The target is a SUKH-3 domain-containing protein from Streptomyces.

Target sequence: MASEVDIQHIREVWDELGIHCSPTALRFVEEFNGTGFDYPRHPLDPGTHSCELNAERASRIVNGEKLRGYEQRTGERLTPVGTAASGPLVLLVAEGGRTYGAYDAFLALYGGSPEEALVHLADRVRPERLD

Starting nanobody, numbered sequentially along the chain: QVQLQESGGGLVQAGGSLRLSCAASGRKFIIISTGWYRQAPGKERELVATITIDGNTGYADSVRGRFTIARDNAKNTVYLQMNSLNPEDTAVYYCNAYVLNLSEGRDGDYWGQGTQVTVSS

A model of the two together, with the target as the first chain:
Amino acid sequence: MASEVDIQHIREVWDELGIHCSPTALRFVEEFNGTGFDYPRHPLDPGTHSCELNAERASRIVNGEKLRGYEQRTGERLTPVGTAASGPLVLLVAEGGRTYGAYDAFLALYGGSPEEALVHLADRVRPERLD
Amino acid sequence: QVQLQESGGGLVQAGGSLRLSCAASGRKFIIISTGWYRQAPGKERELVATITIDGNTGYADSVRGRFTIARDNAKNTVYLQMNSLNPEDTAVYYCNAYVLNLSEGRDGDYWGQGTQVTVSS
């Protein structure tokens, strides 16, 4: 569960890394940082994937050059708030709430809000891929 | 712990309207889908209306065109607008929510205690 000390630290991490701190991403992190859930893998691949809402780890995992690339491809400033698919997928929240998942060249829209994106992730809803 | 609280039930004349509300309270949860069920005396509980986080709705045939479900995600509240009520709509109406509970890292169903709707002829 996020505390005031944890939130201040996360804001400092974003500032240190030159990452945009949007009110939408901050509101989401204040409520959900430090939580997570497991969700099913592909039906023919038994087991689970995990989603971890850890804004500091997500922010340190994403490469700054790649983050700028994602921002160019979406046209939005993006704030990392967590990871999914047991590690490689970084969840990125835009100022207006649109929430993307990205790793390497893959970039896709998971929802119009971070809450919607988490539900879509858990339900294996196909995301909208971007070039 | 997620809790659901219904309101808005009561007695109404046939042809009248009522608006039911269901407020979800708790911490660290996201409502995946939510809706209303009803149970009349001597009958099985039946689905009335549902709405997903994406806004997709579903209605029982018996209420389609008369009832409208809506959700306010900021308030974690779902509404059922019931118009053109007839005596066959008399029942206890129950709110249900299917929830992703992030403090527990899993999903689950929650139910309200019900609110009585009585439609007199």

All structures and binding outcomes here are computational estimates, and none has been measured.

## Gly105→Gln

What happens when the binder's Gly105, a CDR3 residue with no steady hold on the target, becomes glutamine?

Predicted affinity is about the same, so the starting design remains the running best. Gln105 finds no lasting partner either, which probably explains the indifference. Elsewhere, the binder's Lys28 settles against the target's Thr35.

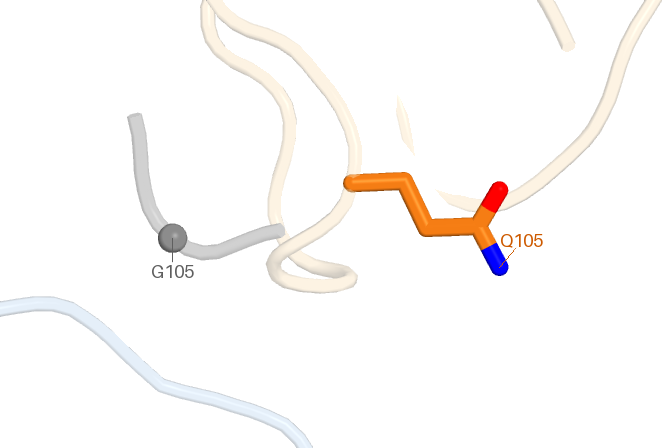
Gly105→Gln, with no target residue near enough to draw; close-ups show the old side chain in gray, the new one in orange and target residues in blue. Dashes in these pictures mark polar contacts in a single prediction; some don't hold up in repeat predictions, and the text doesn't count them.

## Ser103→Ala

The binder's Ser103, also in CDR3, makes no consistent contact with the target. Does removing its hydroxyl matter?

The mutant comes out ahead in the prediction and becomes the running best. Ala103 also stays clear of the target. The binder's Lys28 gains contact with the target's Thr35, but it did so in the previous mutant without benefit, so the contacts leave the improvement unexplained.

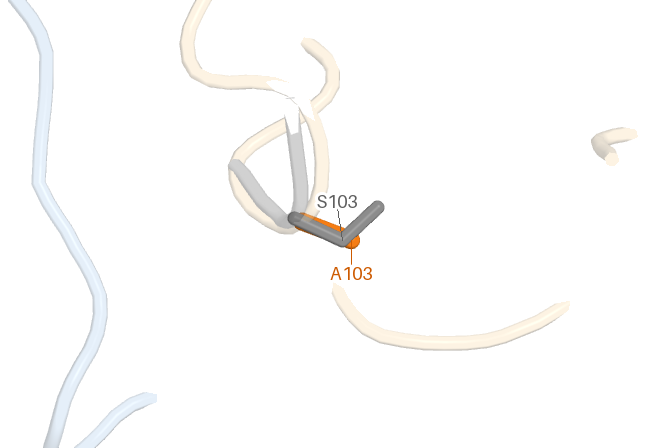
Ser103→Ala, with no target residue close enough to be drawn.

## Leu102→Asn

In CDR3, the binder's Leu102 rests against the target's Phe32, Thr35 and Phe37. How does a polar side chain of similar size fare there?

It is strongly disfavored by the calculation, which no longer finds a reliable bound arrangement. The likely reason is that an amide gives up hydrogen bonds to water when buried, and two phenyl rings offer little in return. Leucine stays.

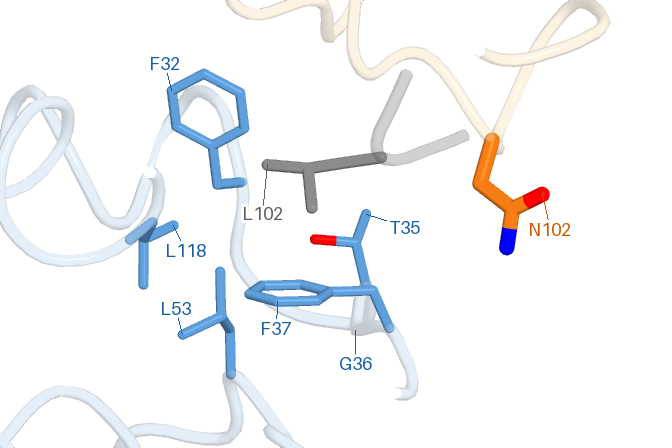
Leu102→Asn, overlaid on the earlier pose, with the target's Phe32, Thr35, Phe37 and Leu118.

## Asp54→Leu

The binder's Asp54, in CDR2, lies against the target's His120 and hydrogen-bonds to it, while sitting near the like-charged Glu116. What does leucine do in its place?

This mutation is predicted to destabilize the complex severely and is dropped. No dependable pose emerges. Leucine removes the charge repulsion but cannot hydrogen-bond through its side chain, which suggests that the link to His120 matters more.

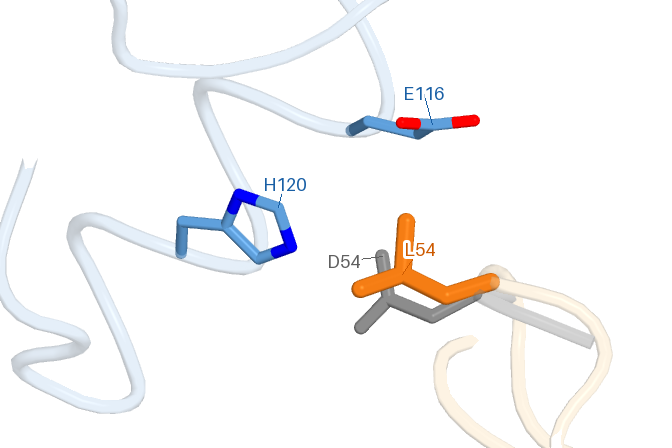
Asp54→Leu, overlaid on the earlier pose, with the target's Glu116 and His120.

## Gly105→Ala

In the running best, the binder's Gly105 just brushes the target's Gly36, Phe37 and Asp38. What is the effect of adding a methyl group?

Predicted affinity is much lower, and glycine is kept. Ala105 retains only a faint contact with Gly36. The loop may rely on glycine's backbone freedom here, though glutamine was tolerated in the starting design, so any such need would depend on context.

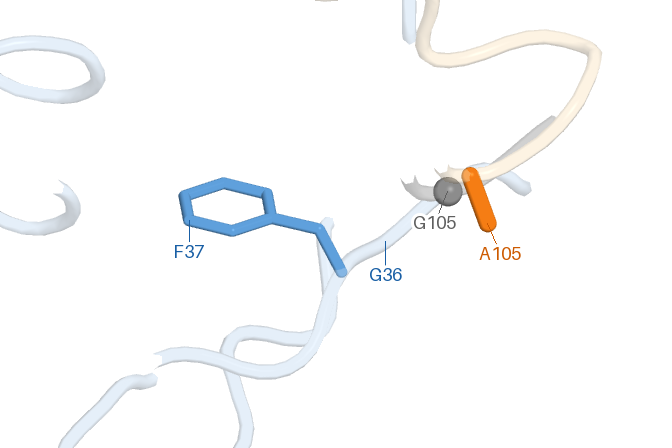
Gly105→Ala beside the target's Gly36 and Phe37.

## Asp54→Asn

Asparagine has nearly the shape of aspartate but no charge. How does it serve at the binder's Asp54, which bonds to the target's His120 close to Glu116?

The mutant falls far behind in the prediction and is set aside. As with leucine, its placement on the target is uncertain. Asparagine can form hydrogen bonds, so polarity alone seems insufficient, and the carboxylate may be an especially good partner for His120.

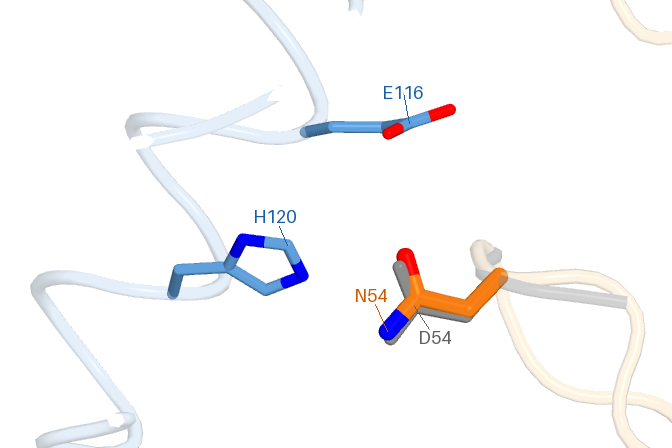
Asp54→Asn, overlaid on the earlier pose, with the target's Glu116 and His120.

## Phe29→Leu

The binder's Phe29, in CDR1, only grazes the target's Phe32. What follows from trading its ring for leucine?

The change is expected to hurt, so phenylalanine remains. Leu29 grazes the target's Glu31 and Phe32, a difference too small to explain the result. The ring may instead support the shape of its own loop.

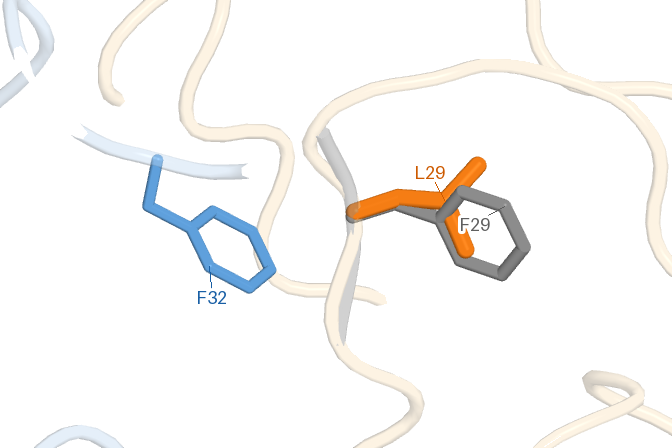
Phe29→Leu next to the target's Phe32.

## Ile53→Trp

The binder's Ile53, in CDR2, sits against Glu115, Glu116 and Val119 on a target helix. How does a larger hydrophobic residue compare?

Tryptophan is heavily disfavored by the calculation and is not kept. The complex has no well-defined pose. Plausibly, the rigid indole is too bulky for a spot where compact isoleucine lies close to the helix.

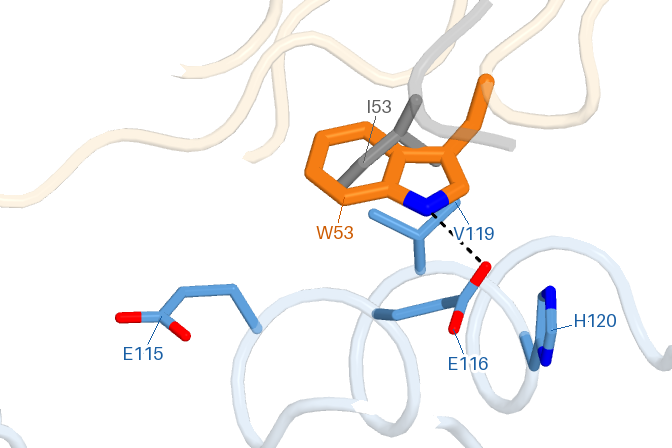
Ile53→Trp with the target's Glu115, Glu116, Val119 and His120.

## Gly105→Tyr

What does an aromatic ring do at the binder's Gly105, which lightly touches the target's Gly36, Phe37 and Asp38?

The mutant comes out behind in the prediction, leaving the running best unchanged. Yet Tyr105 lies against the target's Thr35, Gly36 and Phe37 and hydrogen-bonds to the Gly36 backbone. These additions may partly offset a cost of losing glycine, since tyrosine fares less poorly than alanine. More contact need not mean tighter predicted binding.

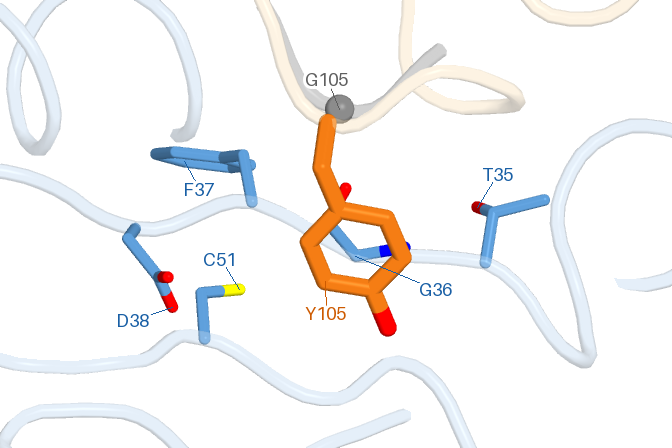
Gly105→Tyr with the target's Thr35, Gly36, Phe37 and Asp38.

## Asp107→Lys

The binder's Asp107, in CDR3, has no regular partner on the target. What comes of reversing its charge?

The mutation is predicted to stabilize the complex and joins Ala103 in the running best. Lys107 forms a salt bridge with the target's Asp123, and the binder's Leu100 gains contact with the target's Leu118. A long, positive side chain probably suits this acidic edge of the site, and it may help seat CDR3 as well.

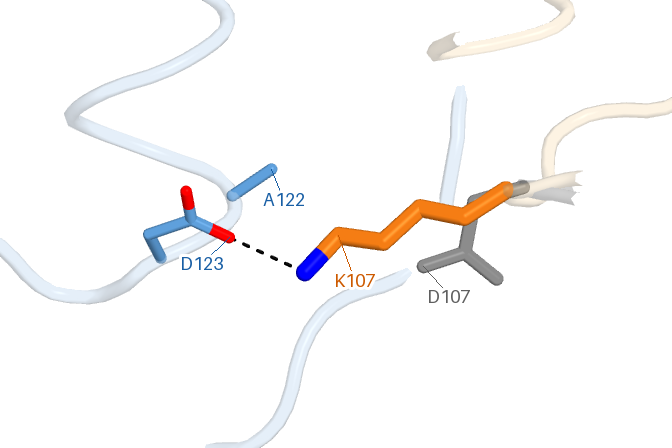
Asp107→Lys with the target's Ala122 and Asp123.

## Leu102→Ile

Isoleucine is an isomer of leucine. How does it do at the binder's Leu102, against the target's Phe32, Thr35 and Phe37?

Predicted affinity drops sharply, so Leu102 stays. Ile102 keeps both phenylalanines but loses Thr35, while the binder's Leu100 comes away from the target's Phe37 and Leu118. Isoleucine branches nearer the backbone, so the patch appears to select for shape as well as hydrophobicity.

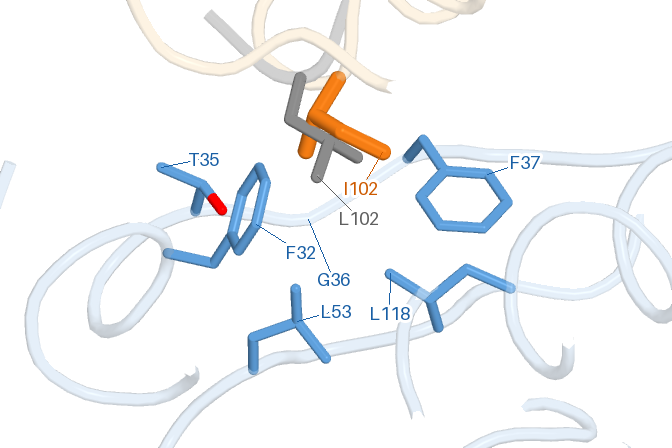
Leu102→Ile among the target's Phe32, Thr35, Phe37 and Leu118.

## Arg27→Ser

The binder's Arg27, in CDR1, leans on the target's Met1. What happens when it is shortened to serine?

The prediction is essentially unchanged, and the running best keeps arginine. Ser27 only skims the target's Glu31, while the binder's Lys28 gains a hydrogen bond to that residue's backbone. Either the changes cancel or the contact with Met1, at the chain's end, is worth little.

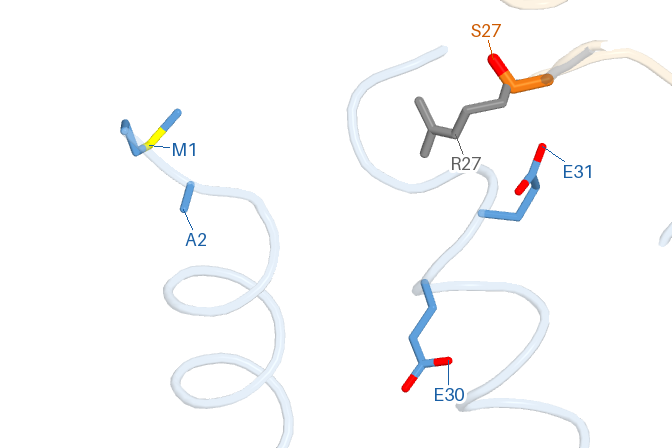
Arg27→Ser with the target's Met1, Ala2, Glu30 and Glu31.

## Tyr98→Glu

The binder's Tyr98, early in CDR3, lacks any persistent target contact. Does an acidic residue make a difference there?

Glutamate is favored by the calculation and enters the running best alongside Ala103 and Lys107. Glu98 makes no steady contact either, so the interface offers no explanation. An effect on the conformation of CDR3 is one possibility.

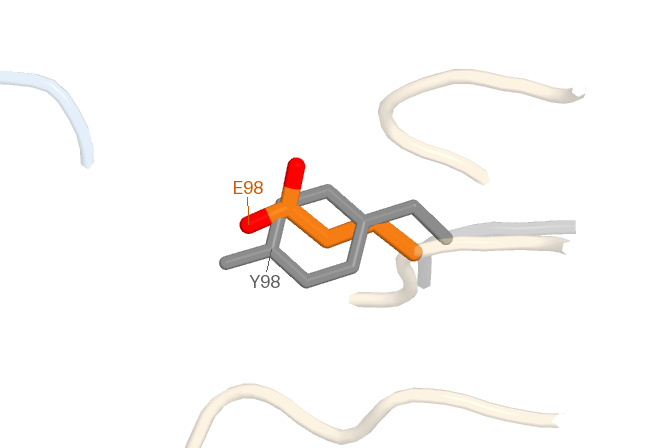
Tyr98→Glu, with no target residue within drawing range.

## Asp54→Ser

How does a small hydroxyl compare with the binder's Asp54, hydrogen-bonded to the target's His120 and near Glu116?

Serine is expected to hurt and is not adopted. Ser54 hydrogen-bonds to both Glu116 and His120, which may be why it loses less than leucine or asparagine did, although those were tried on an earlier design. All three results suggest that the carboxylate is worth keeping despite its like-charged neighbor.

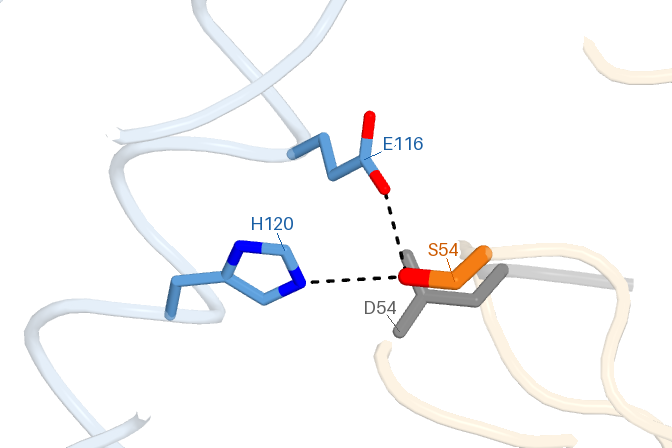
Asp54→Ser with the target's Glu116 and His120.

## Ile53→Glu

What does a negative charge do at the binder's Ile53, which nestles against the target's Glu115, Glu116 and Val119?

Predicted affinity is lower, and isoleucine is retained. Glu53 makes only glancing contact with Glu116 and Val119, probably because it is repelled by the acids and covers valine poorly. Two gains in CDR3 do not compensate: the binder's Gly105 forms a backbone-to-backbone hydrogen bond with the target's Asp38, and Lys107 meets the target's Ala122.

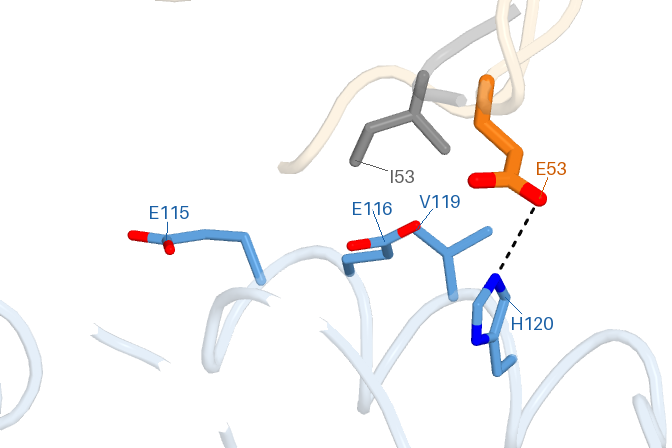
Ile53→Glu with the target's Glu115, Glu116, Val119 and His120.

## Leu102→Ile with Glu98

The binder's Leu102 still contacts the target's Phe32, Thr35 and Phe37. How does isoleucine fare now that the binder carries Glu98?

Again the mutant lands far behind in the prediction and is discarded. This time Ile102 keeps all three partners, and only the contact between the binder's Arg27 and the target's Met1 disappears. The lost contacts differ between the two isoleucine mutants, so the likelier common cause is how the branched side chain fits or bends the loop.

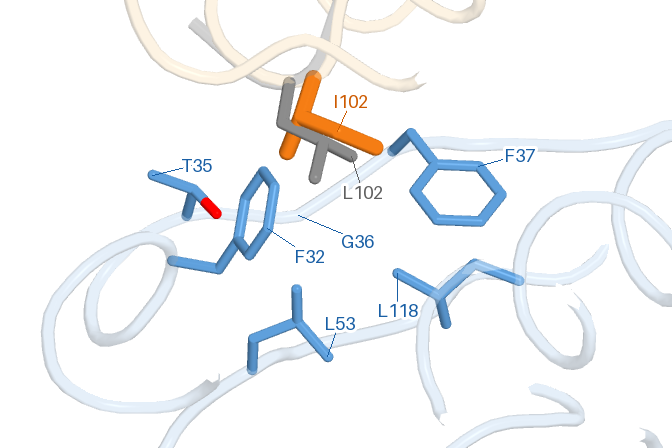
Leu102→Ile in the Glu98 design, with the target's Phe32, Thr35, Phe37 and Leu118.

## Leu100→Glu

The binder's Leu100, in CDR3, is tucked against the target's Phe37, Leu118 and Ala122. What is the result of placing glutamate there?

The calculation strongly disfavors it, and leucine is kept. Glu100 loses Leu118 and hardly reaches Phe37 or Ala122. This nonpolar patch probably cannot repay the cost of pulling a carboxylate out of water.

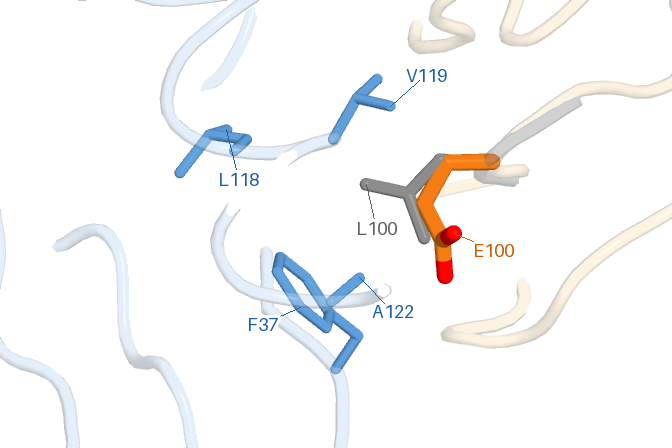
Leu100→Glu with the target's Phe37, Leu118, Val119 and Ala122.

## What the target wants

The overall best design carries Tyr98→Glu + Ser103→Ala + Asp107→Lys. It comes out far ahead of the starting nanobody in the prediction, with a confidently modelled interface.

Final sequence: QVQLQESGGGLVQAGGSLRLSCAASGRKFIIISTGWYRQAPGKERELVATITIDGNTGYADSVRGRFTIARDNAKNTVYLQMNSLNPEDTAVYYCNAEVLNLAEGRKGDYWGQGTQVTVSS

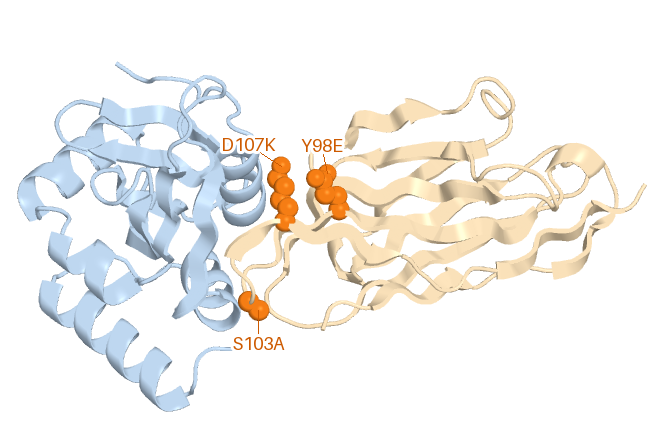
The whole final complex, with the target in pale blue, the binder in pale orange and the side chains that differ from the start as orange spheres.

The predictions favor a hydrophobic center built on the binder's Leu100 and Leu102, covering the target's Phe32, Phe37 and Leu118. The binder's Ile53 supplies a compact nonpolar side chain at the target's Val119. The binder's Ile30 and Ile32 extend this surface and Lys28 reaches the target's Glu31 and Thr35, though these binder positions were never varied.

Around that center, the calculation prefers the binder's Asp54 facing the target's His120 and a positive Lys107 facing the target's Asp123. It also favors the binder's Glu98, Ala103, Phe29 and, in the later designs, Gly105, for reasons that direct contacts do not settle.

In the binder, the predictions argue against polar or acidic replacements for the two leucines, isoleucine at 102, great bulk or negative charge at 53, and neutralizing Asp54 merely because it lies near another acid.